# Side-chain swaps in a nanobody against a Mycetocola CYTH domain-containing protein

Target, a CYTH domain-containing protein from Mycetocola (possibly one domain of it): MFDQASLGLPSEQASFNALGQALYVLIQPGDTRIEYEVNLLHGVGFARTRVFTPAGQKEHKGERYESITTPFAVLKSAQDLRAACYREGNGTWFSAKIVVTAQGSASAEYNYDTEPEGFPGDVVTDPAAYVEDQEFFPRNLSAQPEWLRQRLAEGQASIEASGNKRERR

Starting nanobody: QLQLVESGGGLVQAGGSMRLSCAASGTIPPGYVGWHRQAPGKQRELVAKIFLDTTRYDDSVKGRFTISRDNTKNTVYLQMNSLKVEDTAVYYCAARYSDDDNRRYWGQGTQVTVSS

The predicted pose of the binder on its target:
Amino acid sequence: MFDQASLGLPSEQASFNALGQALYVLIQPGDTRIEYEVNLLHGVGFARTRVFTPAGQKEHKGERYESITTPFAVLKSAQDLRAACYREGNGTWFSAKIVVTAQGSASAEYNYDTEPEGFPGDVVTDPAAYVEDQEFFPRNLSAQPEWLRQRLAEGQASIEASGNKRERR
Amino acid sequence: QLQLVESGGGLVQAGGSMRLSCAASGTIPPGYVGWHRQAPGKQRELVAKIFLDTTRYDDSVKGRFTISRDNTKNTVYLQMNSLKVEDTAVYYCAARYSDDDNRRYWGQGTQVTVSS
């Protein structure tokens, strides 16, 4: 069905294929491709699913598309892929872009190292969410970019301030 | 446009149970759905939220409240057990769609009153 992307371990390949299939079934006659973009942490995420099609009401760089509600199966598959990409001490990616074409090819770009750019209208992610994500997908200090260290420090300080208030009650 | 309608509120004795429902006019996204509440004279606060299969609760309700959803019915639930007078509030359902607009939608609210 899909061309095998340059994937690492077999579990990553299986998870990528599942996500690609979940996106591919959304393609209708006349559509050219789907672009799925997602920012994920363990307990929070933002995503957009764009179906590129000539009849689309929205436009990006001269191409027509429709935005659709991300199906549960797609977001769940993305979560599973993120877990499959985890490497002990090195964490996993923070954002991904998956492209599936009408011809049945699929590709992925992963971001492990930069703070994700939000989609238009996104709210700022609560730093405590990074603390929780670190608990599920730990990174050794050497694998933590500076922006991540800052978010972890901010989140930990917020959690401790809340705990101190509660202890004094 | 997604519309959310809460139901299930009312009067209940302290120690009792109540289940709130939030019916959506369309498919509830797997992303972000939650319950908030606003007591008289207080700001609206998060009570519980669900993202895919991950649930989070405010400390004041942890162990007593359970959020869940039924995608086949486009409905989100809040099961409230061991209710306390301080749980008295208007409860609001909220959802955020994962789309280009990234909009958050609110219901009109349902009153929950816990009497001692």

The site offers a hydrophobic patch, where target helix residues F72 and L75 lie near strand residues L40 and V44. Binder P30 (CDR1), F51 and L52 (CDR2) cover it, while CDR3 runs past target F46, A47 and T69. Salt bridges join binder D53 to target K76, binder R56 to target E132, and binder D100 to target R50 and K58.

All structures here are modeled, and every verdict on binding is a prediction from scoring those interfaces, not a measurement. Numbering runs sequentially along each chain rather than following an antibody scheme.

## S98N + D99V + D100H

This mutant scores far below the starting design and has no reliable pose. Binder S98 originally rests against target A47, and D99 only grazes the surface. Histidine cannot replace the charge that D100 offers target R50 and K58, which is a plausible cause, though the swaps are not tested separately.

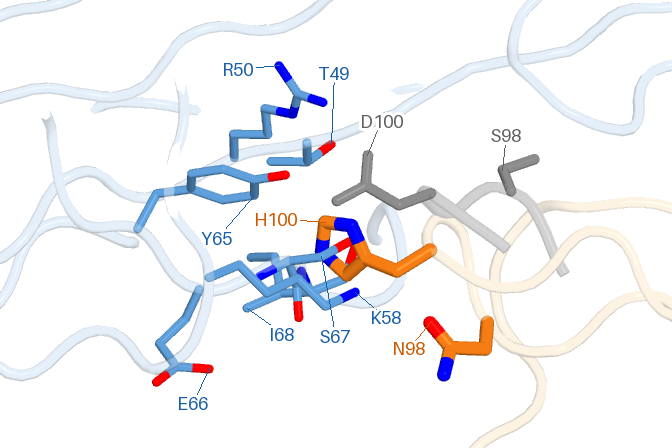
D100H and S98N overlaid on the earlier pose near target R50, K58 and Y65, with old side chains gray, new ones orange and target residues blue. Each close-up shows one of several predicted models, with close polar atoms joined by dashes; a bond that most other predictions lack is treated as absent in the text.

## L52R

Arginine at binder position 52 is expected to reduce affinity sharply. Leucine lies against target F72, L75, K76 and Q79, whereas the mutant cannot be placed with confidence. A positive charge probably suits neither the hydrophobic patch nor the lysine beside it.

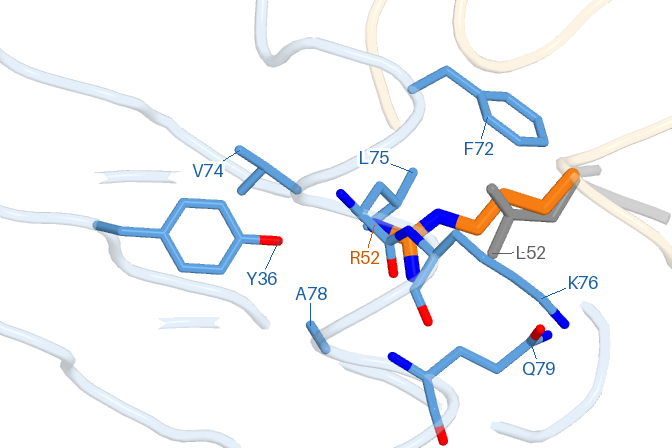
L52R overlaid on the earlier pose beside target F72, L75, K76 and Q79.

## P29L + D53R + R56K

These swaps come out far behind in the prediction, with no dependable complex. Binder D53R turns an attraction to target K76 into a likely repulsion. That makes it the leading suspect, since R56K keeps its charge and P29 hardly reaches target T69, but either could contribute.

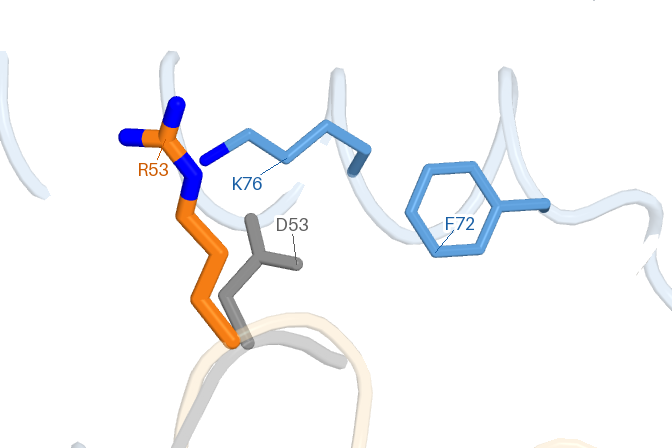
D53R overlaid on the earlier pose next to target F72 and K76.

## P30Y

The tyrosine mutant is inferior to the start by the score. Binder residue 30 gives up target F72 and L75 and leans on T70 instead, suggesting that the ring is too bulky for the space proline occupies.

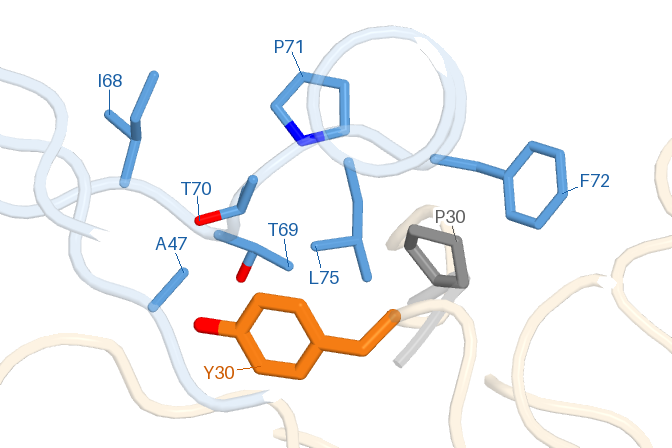
P30Y with target T70, F72 and L75.

## P30A

Alanine at the same position comes out ahead in the prediction, giving a new best design so far. It keeps the contacts with target F72 and L75, and the backbone of binder D100 gains a hydrogen bond to target S67. A small side chain without proline's backbone restriction may let the binder settle more comfortably.

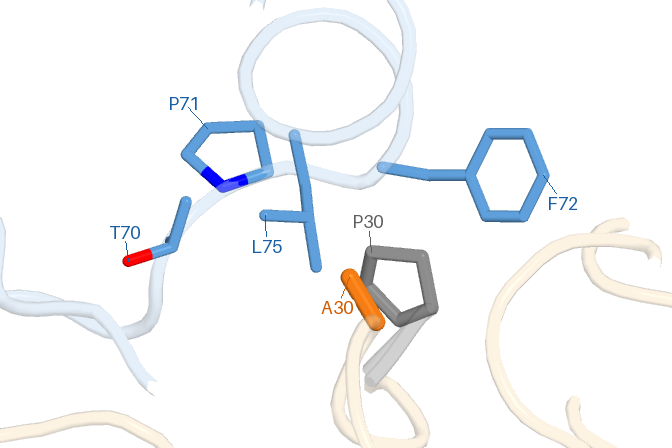
P30A facing target F72 and L75.

## S98Q

Added to P30A, this swap is expected to enhance affinity and is carried forward. Serine simply touches target A47. Glutamine lies against target F46 and A47 and hydrogen-bonds to the backbone of G45 and A47, while its own backbone bonds to target T70.

The longer amide side chain apparently reaches main-chain groups that serine cannot. That seems to outweigh the loss of a salt bridge between binder R96 and target D122.

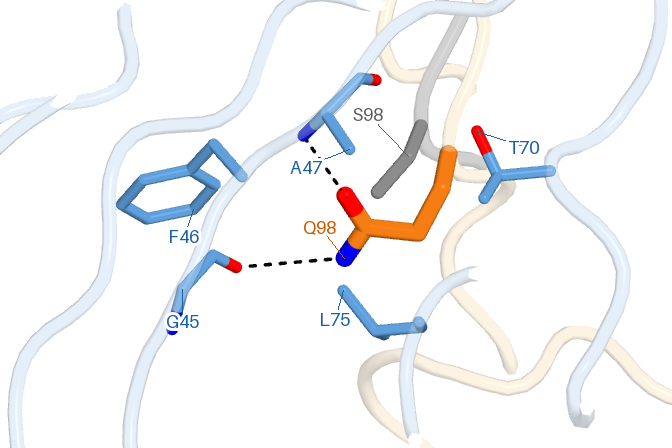
S98Q among target G45, F46, A47 and T70.

## P29T + Y32V + D99L

This combination scores far below P30A + S98Q. It does add contacts: binder T29 touches target F72 and hydrogen-bonds to its backbone, and binder V32 meets target V44.

However, binder residue 99 loses its main-chain hydrogen bond with target A47. Binder Q98 loses its bond to A47 too, along with its backbone pairing with target T70, and binder A30 leaves target F72. The disturbed CDR3 network probably costs more than the new contacts return, though no single swap can be blamed.

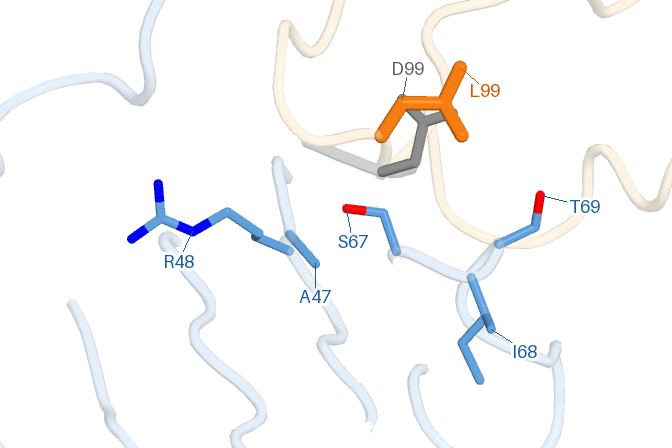
D99L near target A47, R48 and T69.

## F51I + L52I + D99E

By the score, this mutant is greatly inferior to the best design so far, and its placement is uncertain. Before the swaps, binder F51 spans target L40, G43, V44, G45 and L75, binder L52 covers the helix, and binder D99 pairs backbones with target A47.

Even similar residues differ in shape. Isoleucine branches close to the backbone and may reproduce neither a flat ring nor leucine's fit, although the longer acid at 99 could also matter.

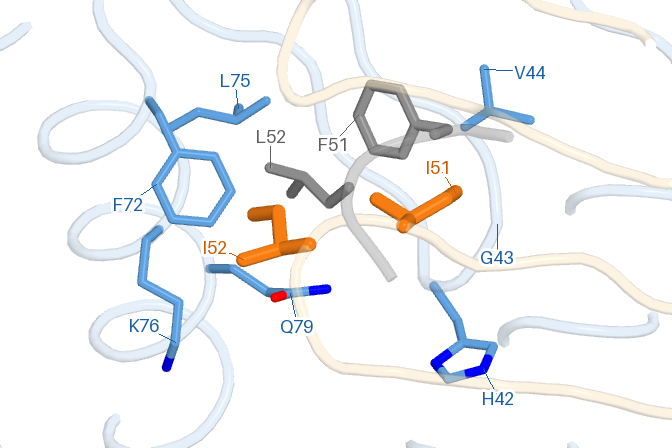
F51I and L52I beside target G43, V44, F72 and L75.

## P29A + A30P + K49D

This mutant scores above P30A + S98Q and becomes the best design so far, keeping Q98 and restoring proline at 30. The pose shifts, so that binder A29 now rests on target F72 while P30 only brushes it.

Binder I28 gains target T69, binder T54 moves from target G43 to H42, and binder framework residue E45 forms a salt bridge with K165 in the target's C-terminal tail. In exchange, binder F51 leaves target L75 and binder L52 leaves target K76.

Binder position 49 makes no steady contact as lysine or aspartate, so any effect of that charge reversal is presumably indirect. The gain belongs to the three swaps together.

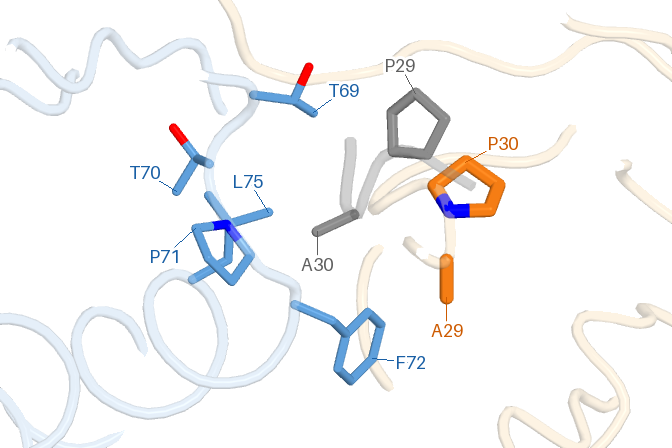
A30P and P29A near target T69, F72 and L75.

## A29L + R56Q + R96Y

The prediction puts this trio far behind the new best design, without a trustworthy pose. Binder A29 had been touching target F72, binder R56 lay along target N164, R166 and R168, and binder R96 formed a salt bridge with target E167. Each arginine also sat near a positive target residue, but any relief from removing them seems outweighed by lost tail contacts or crowding at 29.

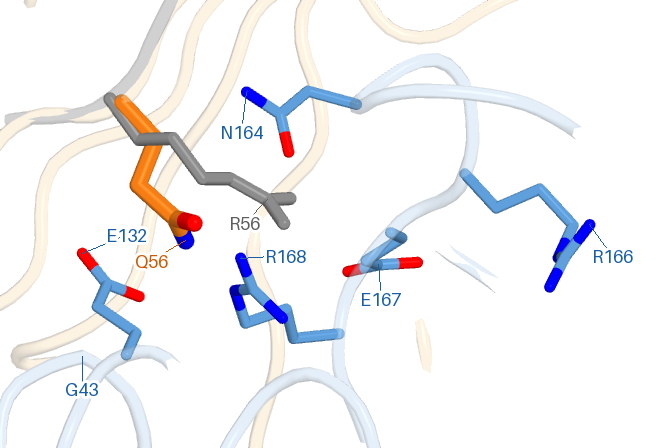
R56Q overlaid on the earlier pose near target N164, R166 and R168.

## L52G

A large drop in affinity is predicted for glycine at 52. It scarcely reaches target F72, L75 and Q79, all of which leucine covers. Binder F51 picks up target L75 and Q79, but binder A29 loses F72 and Q98 loses L75. Leucine's bulk appears to seat the neighboring loops as well as its own.

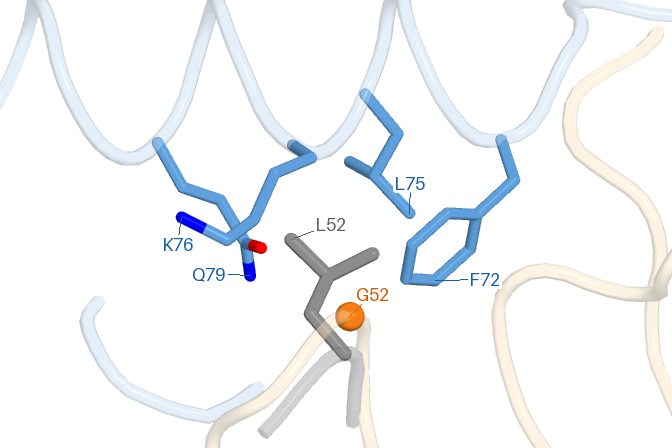
L52G opposite target F72, L75 and Q79.

## L52E

Glutamate here also scores far below the best design so far, and no convincing pose emerges. Nearby target K76 apparently cannot compensate for putting a carboxylate against F72 and L75. With both charges and glycine faring badly, the position seems to need nonpolar bulk.

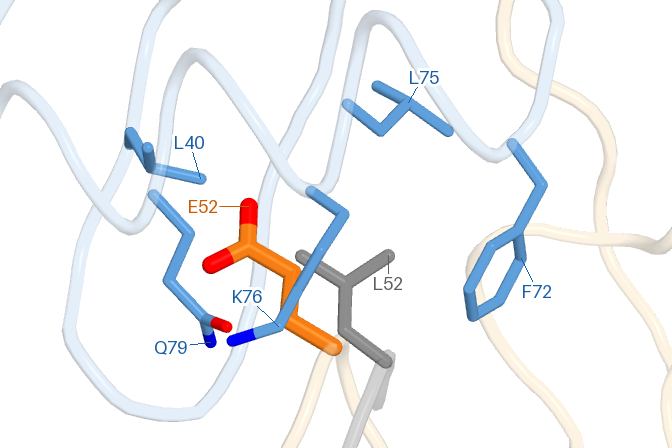
L52E overlaid on the earlier pose beside target F72, L75 and K76.

## D100R

This charge reversal comes out far behind in the prediction, leaving the binding mode unresolved. Binder D100 forms a salt bridge with target K58 and a hydrogen bond to S67. Arginine would probably be repelled by target K58 and nearby R48 and R50.

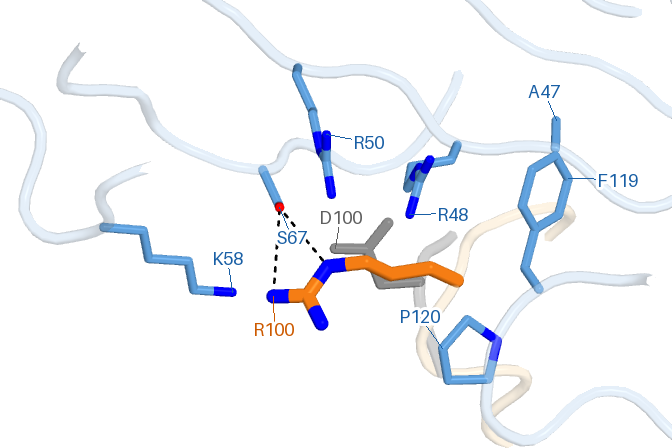
D100R overlaid on the earlier pose among target R48, R50, K58 and S67.

## R96L

Leucine at 96 scores about level with the best design so far, so arginine stays. The binder gives up a salt bridge to target E167 but escapes the like charge of R169 and gains contact with F46. Binder D59 also meets target N164, and binder D100 pairs with target R50. These gains and losses seem to cancel.

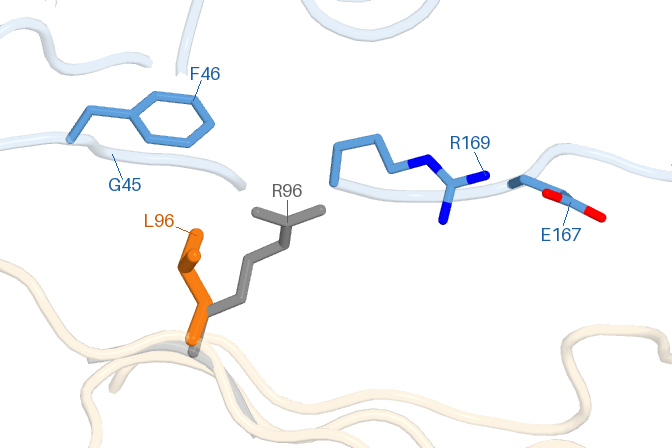
R96L near target F46, E167 and R169.

## Q98S

Going back to serine is expected to reduce affinity greatly, and the model finds no reliable pose. Glutamine hydrogen-bonds to the backbone of target G45 and contacts F46, A47 and L75, with its main chain bonded to target T70. Serine is probably too short to support that arrangement, in agreement with the earlier S98Q result.

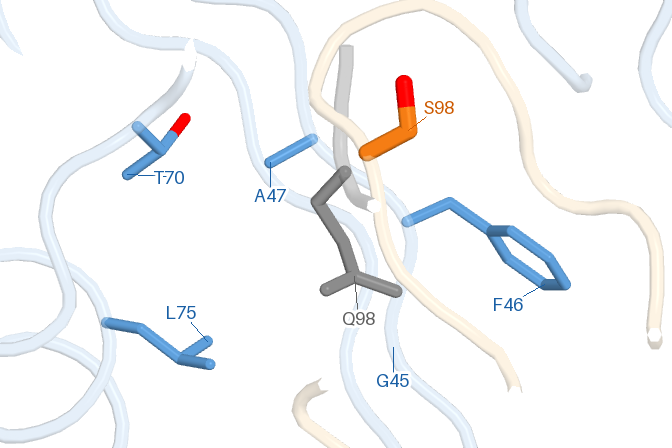
Q98S with target G45, F46, A47, T70 and L75.

## The final design and what the target wants

The overall best design carries P29A + K49D + S98Q and scores far above the start, with a confidently predicted interface.

Final sequence: QLQLVESGGGLVQAGGSMRLSCAASGTIAPGYVGWHRQAPGKQRELVADIFLDTTRYDDSVKGRFTISRDNTKNTVYLQMNSLKVEDTAVYYCAARYQDDDNRRYWGQGTQVTVSS

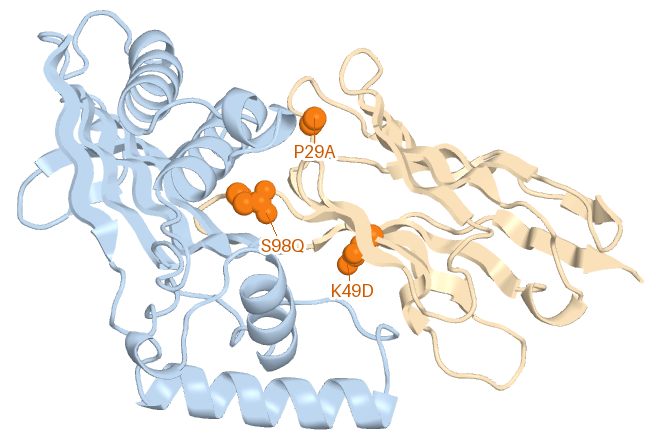
The whole final complex, with the target pale blue, the binder pale orange and the side chains changed by P29A + K49D + S98Q as orange spheres.

The predictions favor a binder with leucine at 52 against target F72 and L75, glutamine at 98 reaching the target backbone at G45, and aspartate at 100 facing target K58. Single swaps support all three. They also lean toward small residues at binder 29 and 30 beside target F72, while 96 accepts either arginine or leucine.

The case for an aromatic F51 over the target strands, an acidic D53 opposite target K76 and R56 along the target's tail is less direct, as it rests on contacts and combined swaps. The changes to avoid, by these predictions, are a charge or a missing side chain at binder 52, a bulky ring at 30, shortening 98 to serine, and positive charges facing the target's K58 or, probably, K76.